# Mutating a nanobody against a NifU family protein

The target is a NifU family protein from an Actinomycetes bacterium, and the sequence used may be just one domain of it. The site considered here spans two helical stretches and a cysteine-bearing loop.

Target sequence: MSEQATLIEGNLTDLSTALAADGYRLSVADVSAHGLRLDIEALSDACPDCLVPPPVMETIVRAAIPDADRFTTIDITYPEAATTHG

The binder is a 126-residue nanobody, numbered sequentially along its chain rather than by an antibody scheme.

Starting nanobody: QVQLQESGGGLVMTGGSLRLSCAVSGRNANDFTLAWFRQAPGKEREFVSGMRWSDDRTYSADSVKDRFTISRDKTKNTVYLQMNSLKPEDTAVYYCAAHPSEFKMIIPPDIFYDYWGQGTQVTVSS

Backbone model:
């Protein structure tokens, strides 16, 4: 795991805890100079309508990372068919 | 008009307890996820504890999870923060905040909360 990925995981601790409370696991899939890829995995008891829409989730992620403007792309992979609201 | 009104702050000795209240008016609190935030002098406002009113799901920040408990009284349309074993580092202005239940997730960043109370000062002395 790169040093950058570790720092990003640290920034996302509160979001990860909030997602885990609803049965989701957040992980950093890749960090590059201007790109960030995150995965959200549904666990066995995941709350199917508790996820916010991807644009809202991106805003939450950007709010958690101090220099998030350096990432021109933040790609967040949602688990299958999970609806954000419904 | 949705309004949030905090009360219960004050001065307390290290190791003491306080209970903050947040009365919700204008709409039924069932429409919201409610959270407590705090801001110490010179620091950014931080999430403390949140509750989804509809199913009573709660989540608290690691720094307070063993000492602070969020709860509600449906008949009073009110959310509480019970703070035990208080430490000087808990000194801050405490804010009650709400976002619509449309997003069921308890969202930590404060920029997502539409409604805010005025804040109540908690001061913990040695």
């Amino acid at each position: 795991m790169s040093e950058q990925a570790t720092l990003i995981e640290g920034n996302l601790t509160d979001l990860s805890t909030a997602l885990a409370a609803d049965g989701y696991r957040l992980s950093v899939a890749d960090v590059s100079a201007h790109g960030l890829r995150l995965d959200i995995e549904a666990l066995s008891d995941a709350c199917p309508d508790c996820l916010v829409p991807p644009p809202v989730m991106e805003t939450i992620v950007r709010a958690a990372i101090p220099d998030a403007d350096r990432f021109t792309t933040i790609d967040i992979t949602y688990p299958e068919a999970a609806t954000t609201h419904g | 008009q949705v309004q949030l009104q905090e009360s219960g702050g004050g001065l307390v000795m290290t190791g003491g307890s306080l209970r903050l209240s947040c009365a919700v008016s204008g709409r039924n609190a069932n429409d919201f996820t409610l959270a407590w935030f705090r801001q110490a002098p010179g620091k950014e406002r931080e999430f403390v504890s949140g509750m989804r009113w509809s199913d009573d799901r709660t989540y608290s920040a690691d720094s307070v999870k063993d000492r602070f408990t969020i709860s509600r009284d449906k008949t009073k349309n009110t959310v509480y923060l019970q703070m035990n074993s208080l430490k000087p580092e808990d000194t801050a202005v405490y804010y009650c905040a709400a976002h619509p239940s449309e997003f069921k997730m308890i969202i930590p960043p404060d920029i997502f909360y539409d409604y805010w109370g005025q804040g109540t000062q908690v001061t913990v002395s040695s």

All structures and binding outcomes here are computed, not measured. Every mutation is in the binder, and each mutant is compared with the parent, the best design so far.

## Serine 101 to isoleucine, phenylalanine 112 to histidine

With Ile101 and His112 in CDR3, the nanobody is predicted to be a poorer binder than the parent. One position gains a greasy branch while the other takes a more polar ring. Neither design settles into a reliable position on the target, so contacts cannot explain the loss.

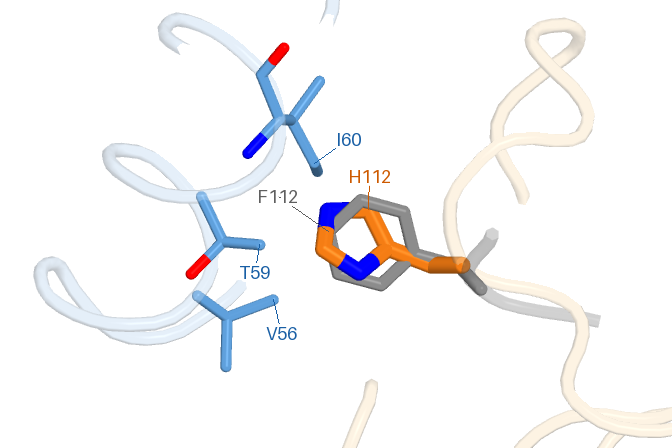
Phenylalanine 112 to histidine beside target Val56, Thr59 and Ile60, with the old side chain gray, the new one orange and the target's residues blue. The close-ups each come from a single predicted structure, whose polar contacts are dashed; only those that persist from model to model count as bonds in the text.

## Serine 101 to proline, phenylalanine 112 to tyrosine

Against the target, the Pro101/Tyr112 mutant is predicted to perform on par with the parent. Proline restricts the CDR3 backbone, and tyrosine adds a hydroxyl to the ring. The binding mode stays uncertain, and the parent remains.

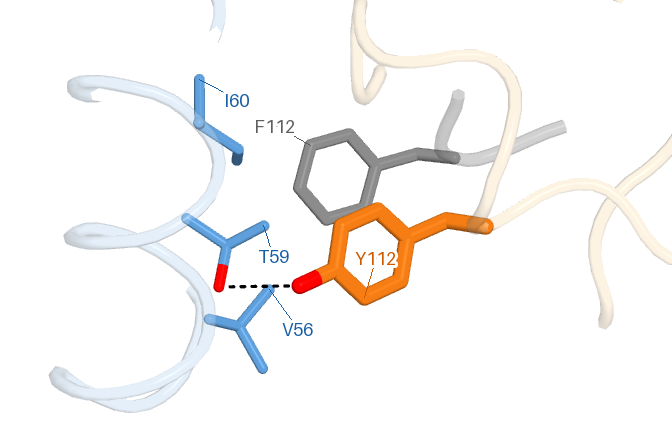
Phenylalanine 112 to tyrosine, with target Val56, Thr59 and Ile60.

## Arginine 52 to leucine, isoleucine 111 to tryptophan

The Leu52/Trp111 mutant is dropped, as it is expected to bind worse. It removes a positive charge from CDR2 and adds a bulky ring to CDR3. Losing that charge could matter against an acidic target, but there are no dependable contacts to check.

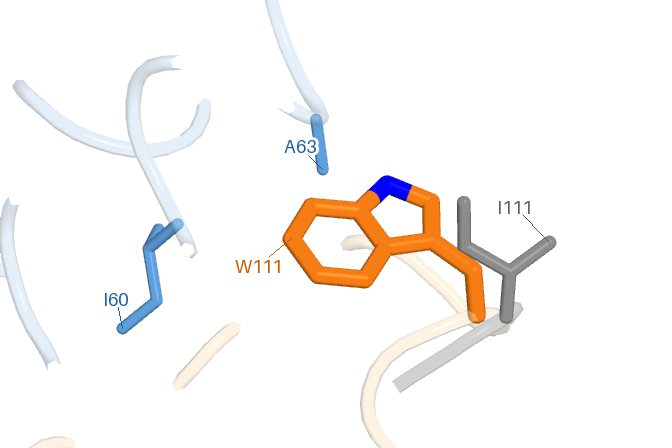
Isoleucine 111 to tryptophan near target Ile60 and Ala63, with the old binder laid onto the new pose.

## Lysine 104 to histidine, isoleucine 107 to methionine

His104 and Met107 in CDR3 likely make a poorer binder, according to the prediction. Histidine largely gives up lysine's charge, and methionine replaces a branched side chain with a flexible one. With placement still unresolved, the cause is unclear.

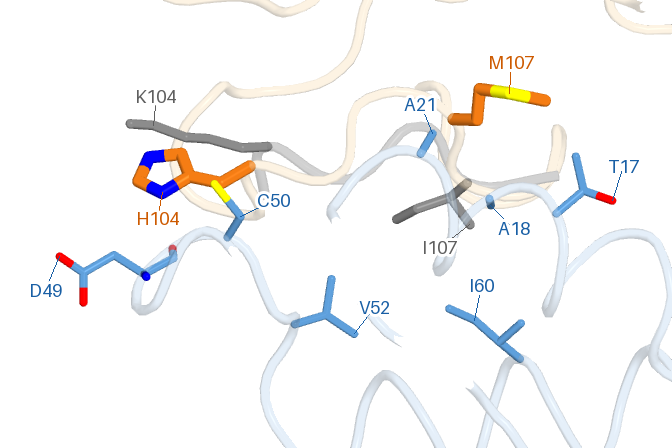
Lysine 104 to histidine and isoleucine 107 to methionine, with target residues including Asp49, Cys50, Val52 and Ile60.

## Proline 109 to threonine, phenylalanine 112 to glutamate

The Thr109/Glu112 mutant performs about like the parent in the model, and is not adopted. Trading an aromatic ring for an acid is drastic, but a tie between two designs that lack a defined interface says little about what CDR3 tolerates.

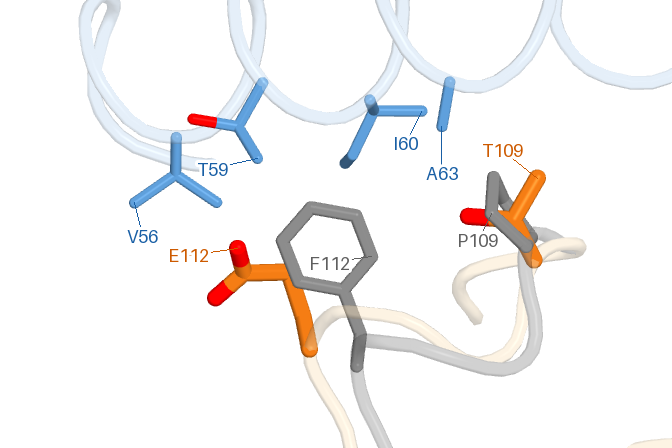
Phenylalanine 112 to glutamate and proline 109 to threonine, with target Val56, Thr59, Ile60 and Ala63.

## Arginine 57 to lysine, lysine 104 to arginine

The Lys57/Arg104 mutant is a keeper, predicted to bind better, and becomes the parent. A credible binding mode now appears. In CDR2, Lys57 rests against the target's Ala21 and hydrogen-bonds to its backbone, while in CDR3, Arg104 lies against the target's Cys50.

Both mutations keep a positive charge, so side-chain reach and shape may be what matters. Neither can take the credit alone.

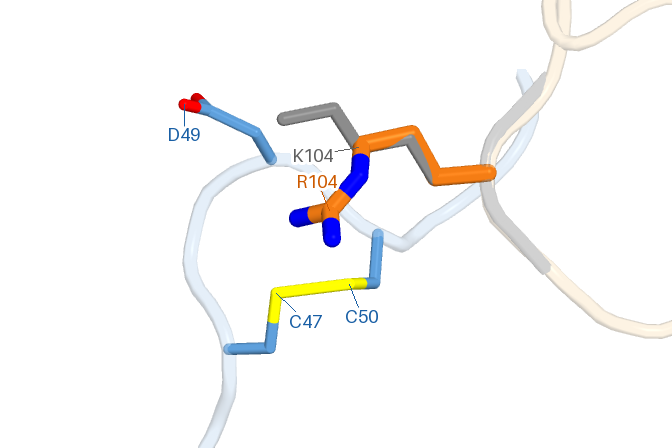
Lysine 104 to arginine, with target Cys47, Asp49 and Cys50.

## Tyrosine 59 to histidine, phenylalanine 112 to leucine

His59 and Leu112 give a nanobody that is expected to bind less well than the parent. In the parent, Tyr59 of CDR2 covers the target's Thr17 and Ala18, and Phe112 covers the target's Val56, Thr59 and Ile60. The mutant has no dependable placement. Smaller side chains plausibly cover these helical surfaces less well, though either mutation could be responsible.

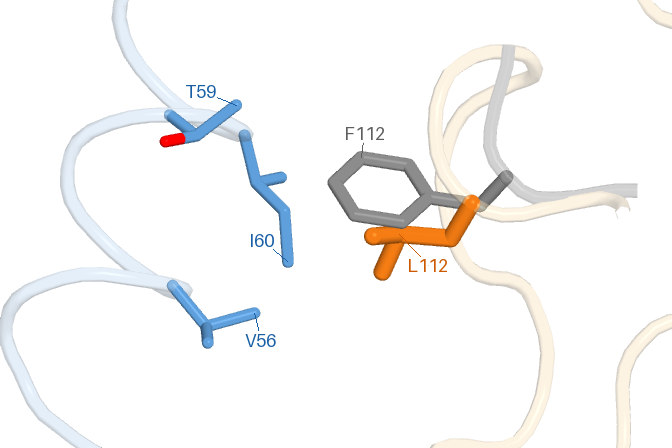
Phenylalanine 112 to leucine, with target Val56, Thr59 and Ile60.

## Lysine 57 to valine, proline 108 to tyrosine

Against the target, the Val57/Tyr108 mutant is predicted to perform far worse, and its binding mode becomes uncertain. Valine's side chain cannot make Lys57's hydrogen bond to the target's Ala21. In CDR3, Pro108 sits against the target's Asp14, and tyrosine there may both crowd the helix and loosen the binder's loop.

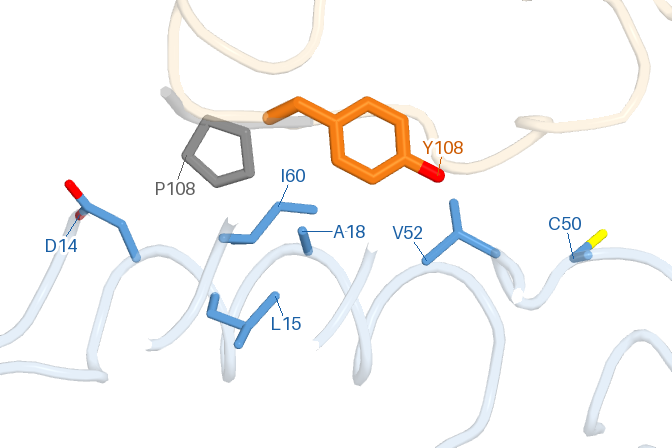
Proline 108 to tyrosine, with target residues including Asp14, Leu15 and Ala18.

## Arginine 104 to lysine, phenylalanine 112 to tyrosine

The Lys104/Tyr112 mutant is discarded for weaker predicted binding. The parent's Arg104 touches the target's Cys50, and its Phe112 meets the largely nonpolar patch of target Val56, Thr59 and Ile60. A hydroxyl might fit poorly there, but the mutant cannot be placed reliably and the two effects cannot be separated.

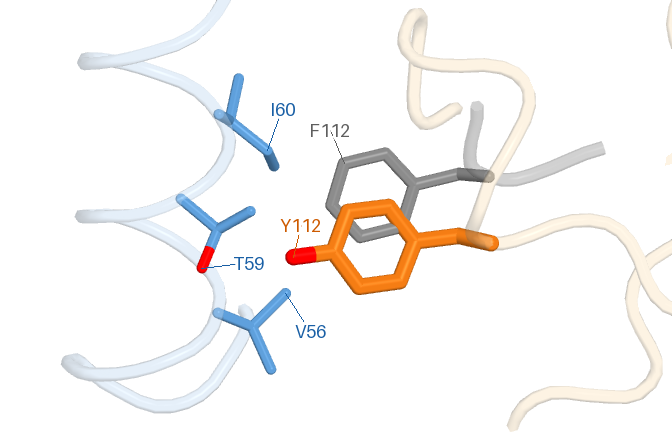
Phenylalanine 112 to tyrosine, beside target Val56, Thr59 and Ile60.

## Isoleucine 106 to glutamine, isoleucine 111 to histidine

With Gln106 and His111, the nanobody is predicted to be a much poorer binder. In the parent, Ile106 only grazes the target's Ala18, and Ile111 the target's Thr59, yet the mutant loses its defined position. Such light contacts do not explain so large a loss. These hydrophobic residues may instead help hold CDR3 in shape.

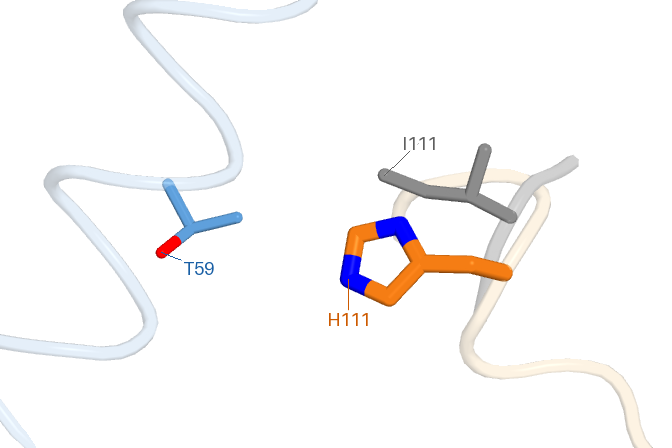
Isoleucine 111 to histidine near target Thr59, with the mutant laid onto the earlier design's pose.

## Lysine 57 to tyrosine, phenylalanine 103 to glycine

The Tyr57/Gly103 mutant performs far worse than the parent in the model, with no trustworthy placement. Phe103 of CDR3 lies across the target's Val52, Pro53 and Val56, and glycine leaves no side chain to cover them. The lysine that bonds to the target's Ala21 is also gone, so either loss could contribute.

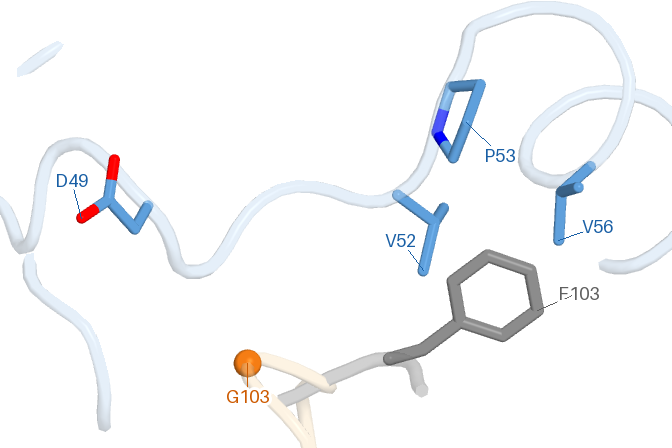
Phenylalanine 103 to glycine near target Asp49, Val52, Pro53 and Val56, with the mutant laid onto the earlier design's pose.

## Phenylalanine 103 to tyrosine, proline 109 to threonine

The Tyr103/Thr109 mutant is kept as the new parent, since it is predicted to bind better. Tyr103 covers the target's Val52, Pro53 and Val56 just as phenylalanine does, so this spot accommodates a hydroxyl. Pro109 touches the target's Ile60 and Ala63, whereas Thr109 retains only Ala63. These contacts do not account for the gain, though replacing proline may let CDR3 settle more comfortably.

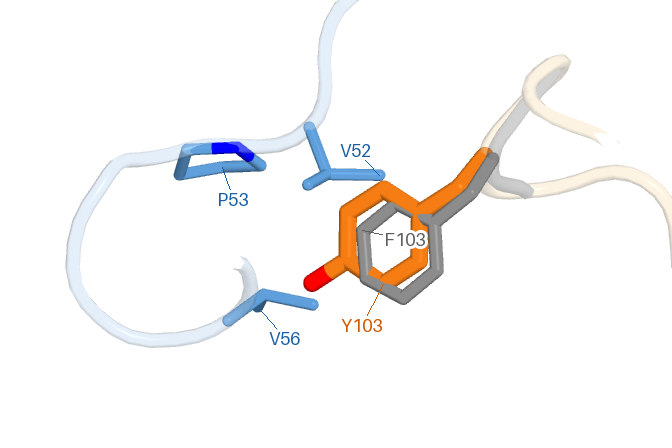
Phenylalanine 103 to tyrosine, with target Val52, Pro53 and Val56.

## Threonine 109 to proline, phenylalanine 112 to tryptophan

Pro109 and Trp112 make a far poorer predicted binder than the parent. Thr109's contact with the target's Ala63 and Phe112's with the same helix give way to an uncertain binding mode. Proline at 109 is compatible with a defined interface in the previous parent, so suspicion falls on tryptophan's bulk, although the reversion may add to the cost.

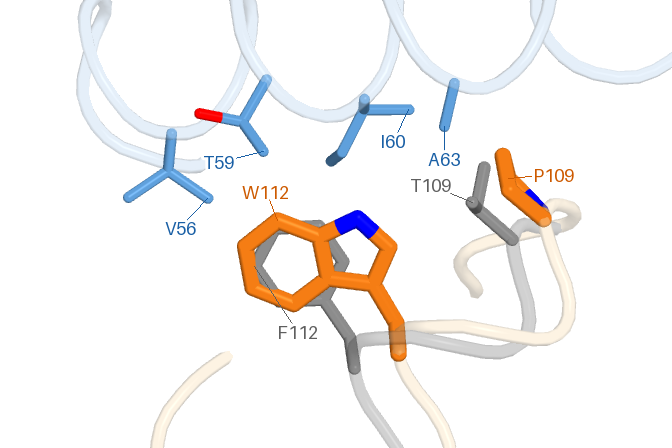
Phenylalanine 112 to tryptophan and threonine 109 to proline, with target Val56, Thr59, Ile60 and Ala63.

## Arginine 104 to lysine, isoleucine 111 to leucine

Against the target, the Lys104/Leu111 mutant is expected to match the parent, which stays. In this parent, Arg104 forms a salt bridge with the target's Asp49 and touches its Cys50. Lysine preserves both and also leans on Asp49. Leu111, like isoleucine, only brushes the target's Thr59 and Ala63. The binder's framework Asp62 gains a backbone hydrogen bond to the target's Asp14, with no net benefit.

Either positive residue seems to serve at 104 here, which hints that Tyr112 is the liability in the earlier Lys104/Tyr112 mutant.

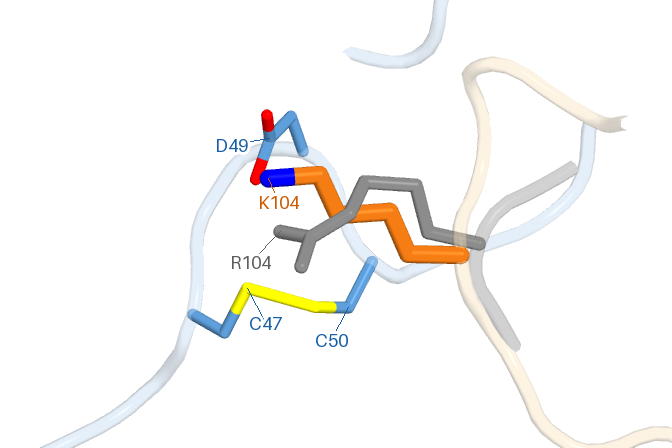
Arginine 104 to lysine, with target Cys47, Asp49 and Cys50.

## Methionine 105 to valine, isoleucine 111 to methionine

The Val105/Met111 mutant is dropped, with much weaker predicted binding and no settled position. The parent's Met105 reaches from CDR3 to the target's Leu19 and Val52, bridging helix and loop. Valine is probably too short to do this. Ile111 makes only glancing contact, but a cost from replacing it cannot be excluded.

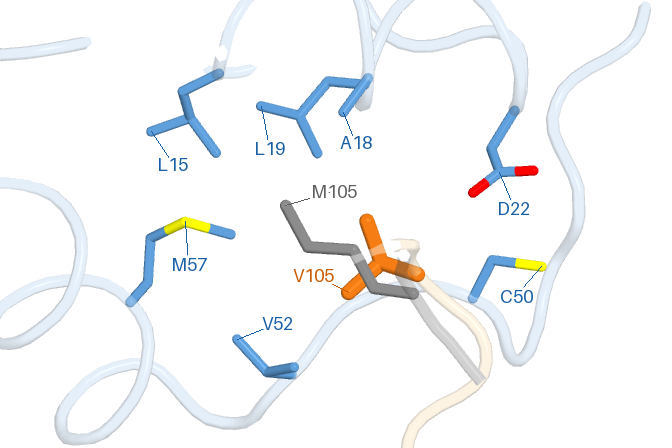
Methionine 105 to valine, with target residues including Leu15, Leu19, Val52 and Met57.

## Isoleucine 107 to methionine, phenylalanine 112 to tryptophan

With Met107 and Trp112, the nanobody is predicted to bind far less well. Met107 keeps isoleucine's contact with the target's Ile60. Trp112, however, leaves the target's Thr59 and Ile60 and lies against its Val52 and Val56.

Neighbors rearrange too. Tyr103 loses the target's Val56, and Met105 trades the target's Val52 for Ala18 and a backbone hydrogen bond with Cys50, while Thr109 gains the target's Ile60. The larger ring appears to displace useful contacts, consistent with the other Trp112 mutant, though Met107 may contribute.

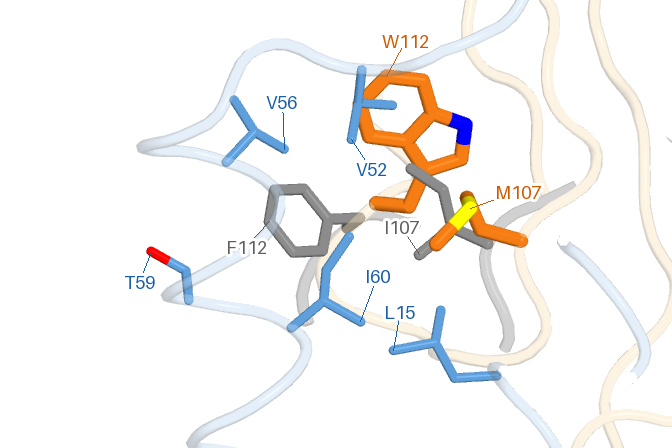
Phenylalanine 112 to tryptophan and isoleucine 107 to methionine, with target Leu15, Val52, Val56, Thr59 and Ile60.

## Phenylalanine 32 to leucine, threonine 58 to serine

Against the target, the Leu32/Ser58 mutant is predicted to perform far better, and it becomes the parent. Neither position 32 in CDR1 nor 58 in CDR2 touches the target steadily, before or after. Elsewhere, Asp62 gains a backbone hydrogen bond to the target's Asp14, and Thr109 reaches the target's Ile60.

Each of these contacts also appears in a mutant that brings no gain, so they do not fully explain the result. The smaller side chains may act indirectly, by letting the binding loops seat better.

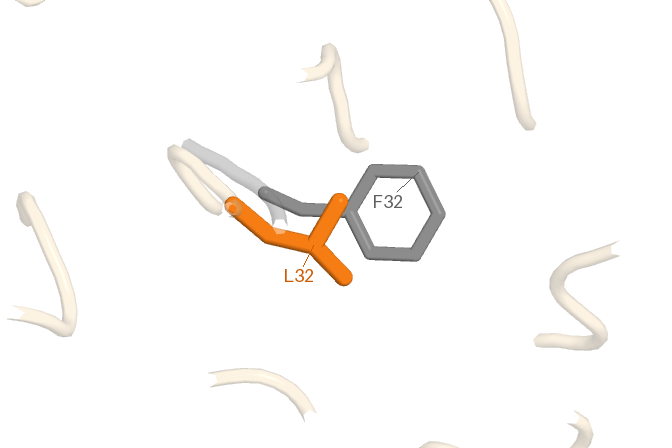
Phenylalanine 32 to leucine, with no target residue close enough to be drawn.

## The resulting design

This last parent is the best design overall, with a confidently modelled interface and far better predicted binding than the start. It carries Leu32, Lys57, Ser58, Tyr103, Arg104 and Thr109.

Final nanobody: QVQLQESGGGLVMTGGSLRLSCAVSGRNANDLTLAWFRQAPGKEREFVSGMRWSDDKSYSADSVKDRFTISRDKTKNTVYLQMNSLKPEDTAVYYCAAHPSEYRMIIPTDIFYDYWGQGTQVTVSS

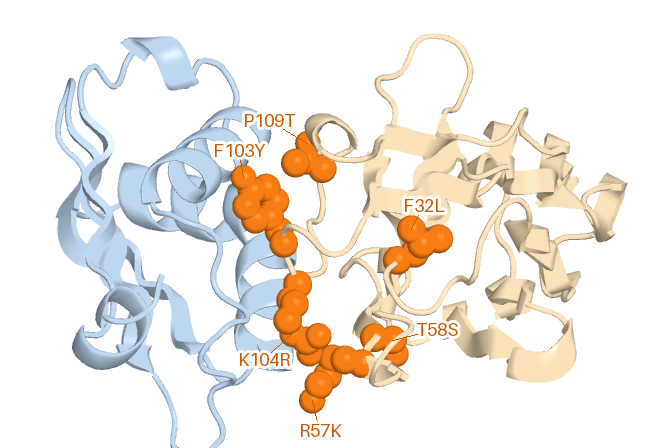
The whole final complex, with the target pale blue, the binder pale orange and the side chains that differ from the start as orange spheres.

## What this target wants from a binder

The predictions favor a largely hydrophobic CDR3 spread over the target's Val52, Pro53, Val56, Thr59, Ile60 and Ala63. In the binder, that means an aromatic ring at 103, phenylalanine at 112, methionine's reach at 105, and isoleucine and threonine at 107 and 109. Pro108 adds contact with the target's Asp14 and Leu15.

Around this patch, they favor polar anchors. Arginine or lysine at 104 pairs with the target's Asp49, Arg52 pairs with its Asp22, and Lys57 bonds to its Ala21 backbone. Tyr59 covers the target's Thr17 and Ala18, while framework Asp62 meets its Thr13 and Asp14.

The predictions disfavor mutants that resize the ring at 112, shorten 103 or 105, put a bulky ring at 108, remove the charge at 52, 57 or 104, or make 106 and 111 polar. Because mutations come in pairs, these position-level lessons remain inferences. Residues outside the interface also deserve attention, since the largest predicted gain comes from trimming side chains that make no steady contact with the target.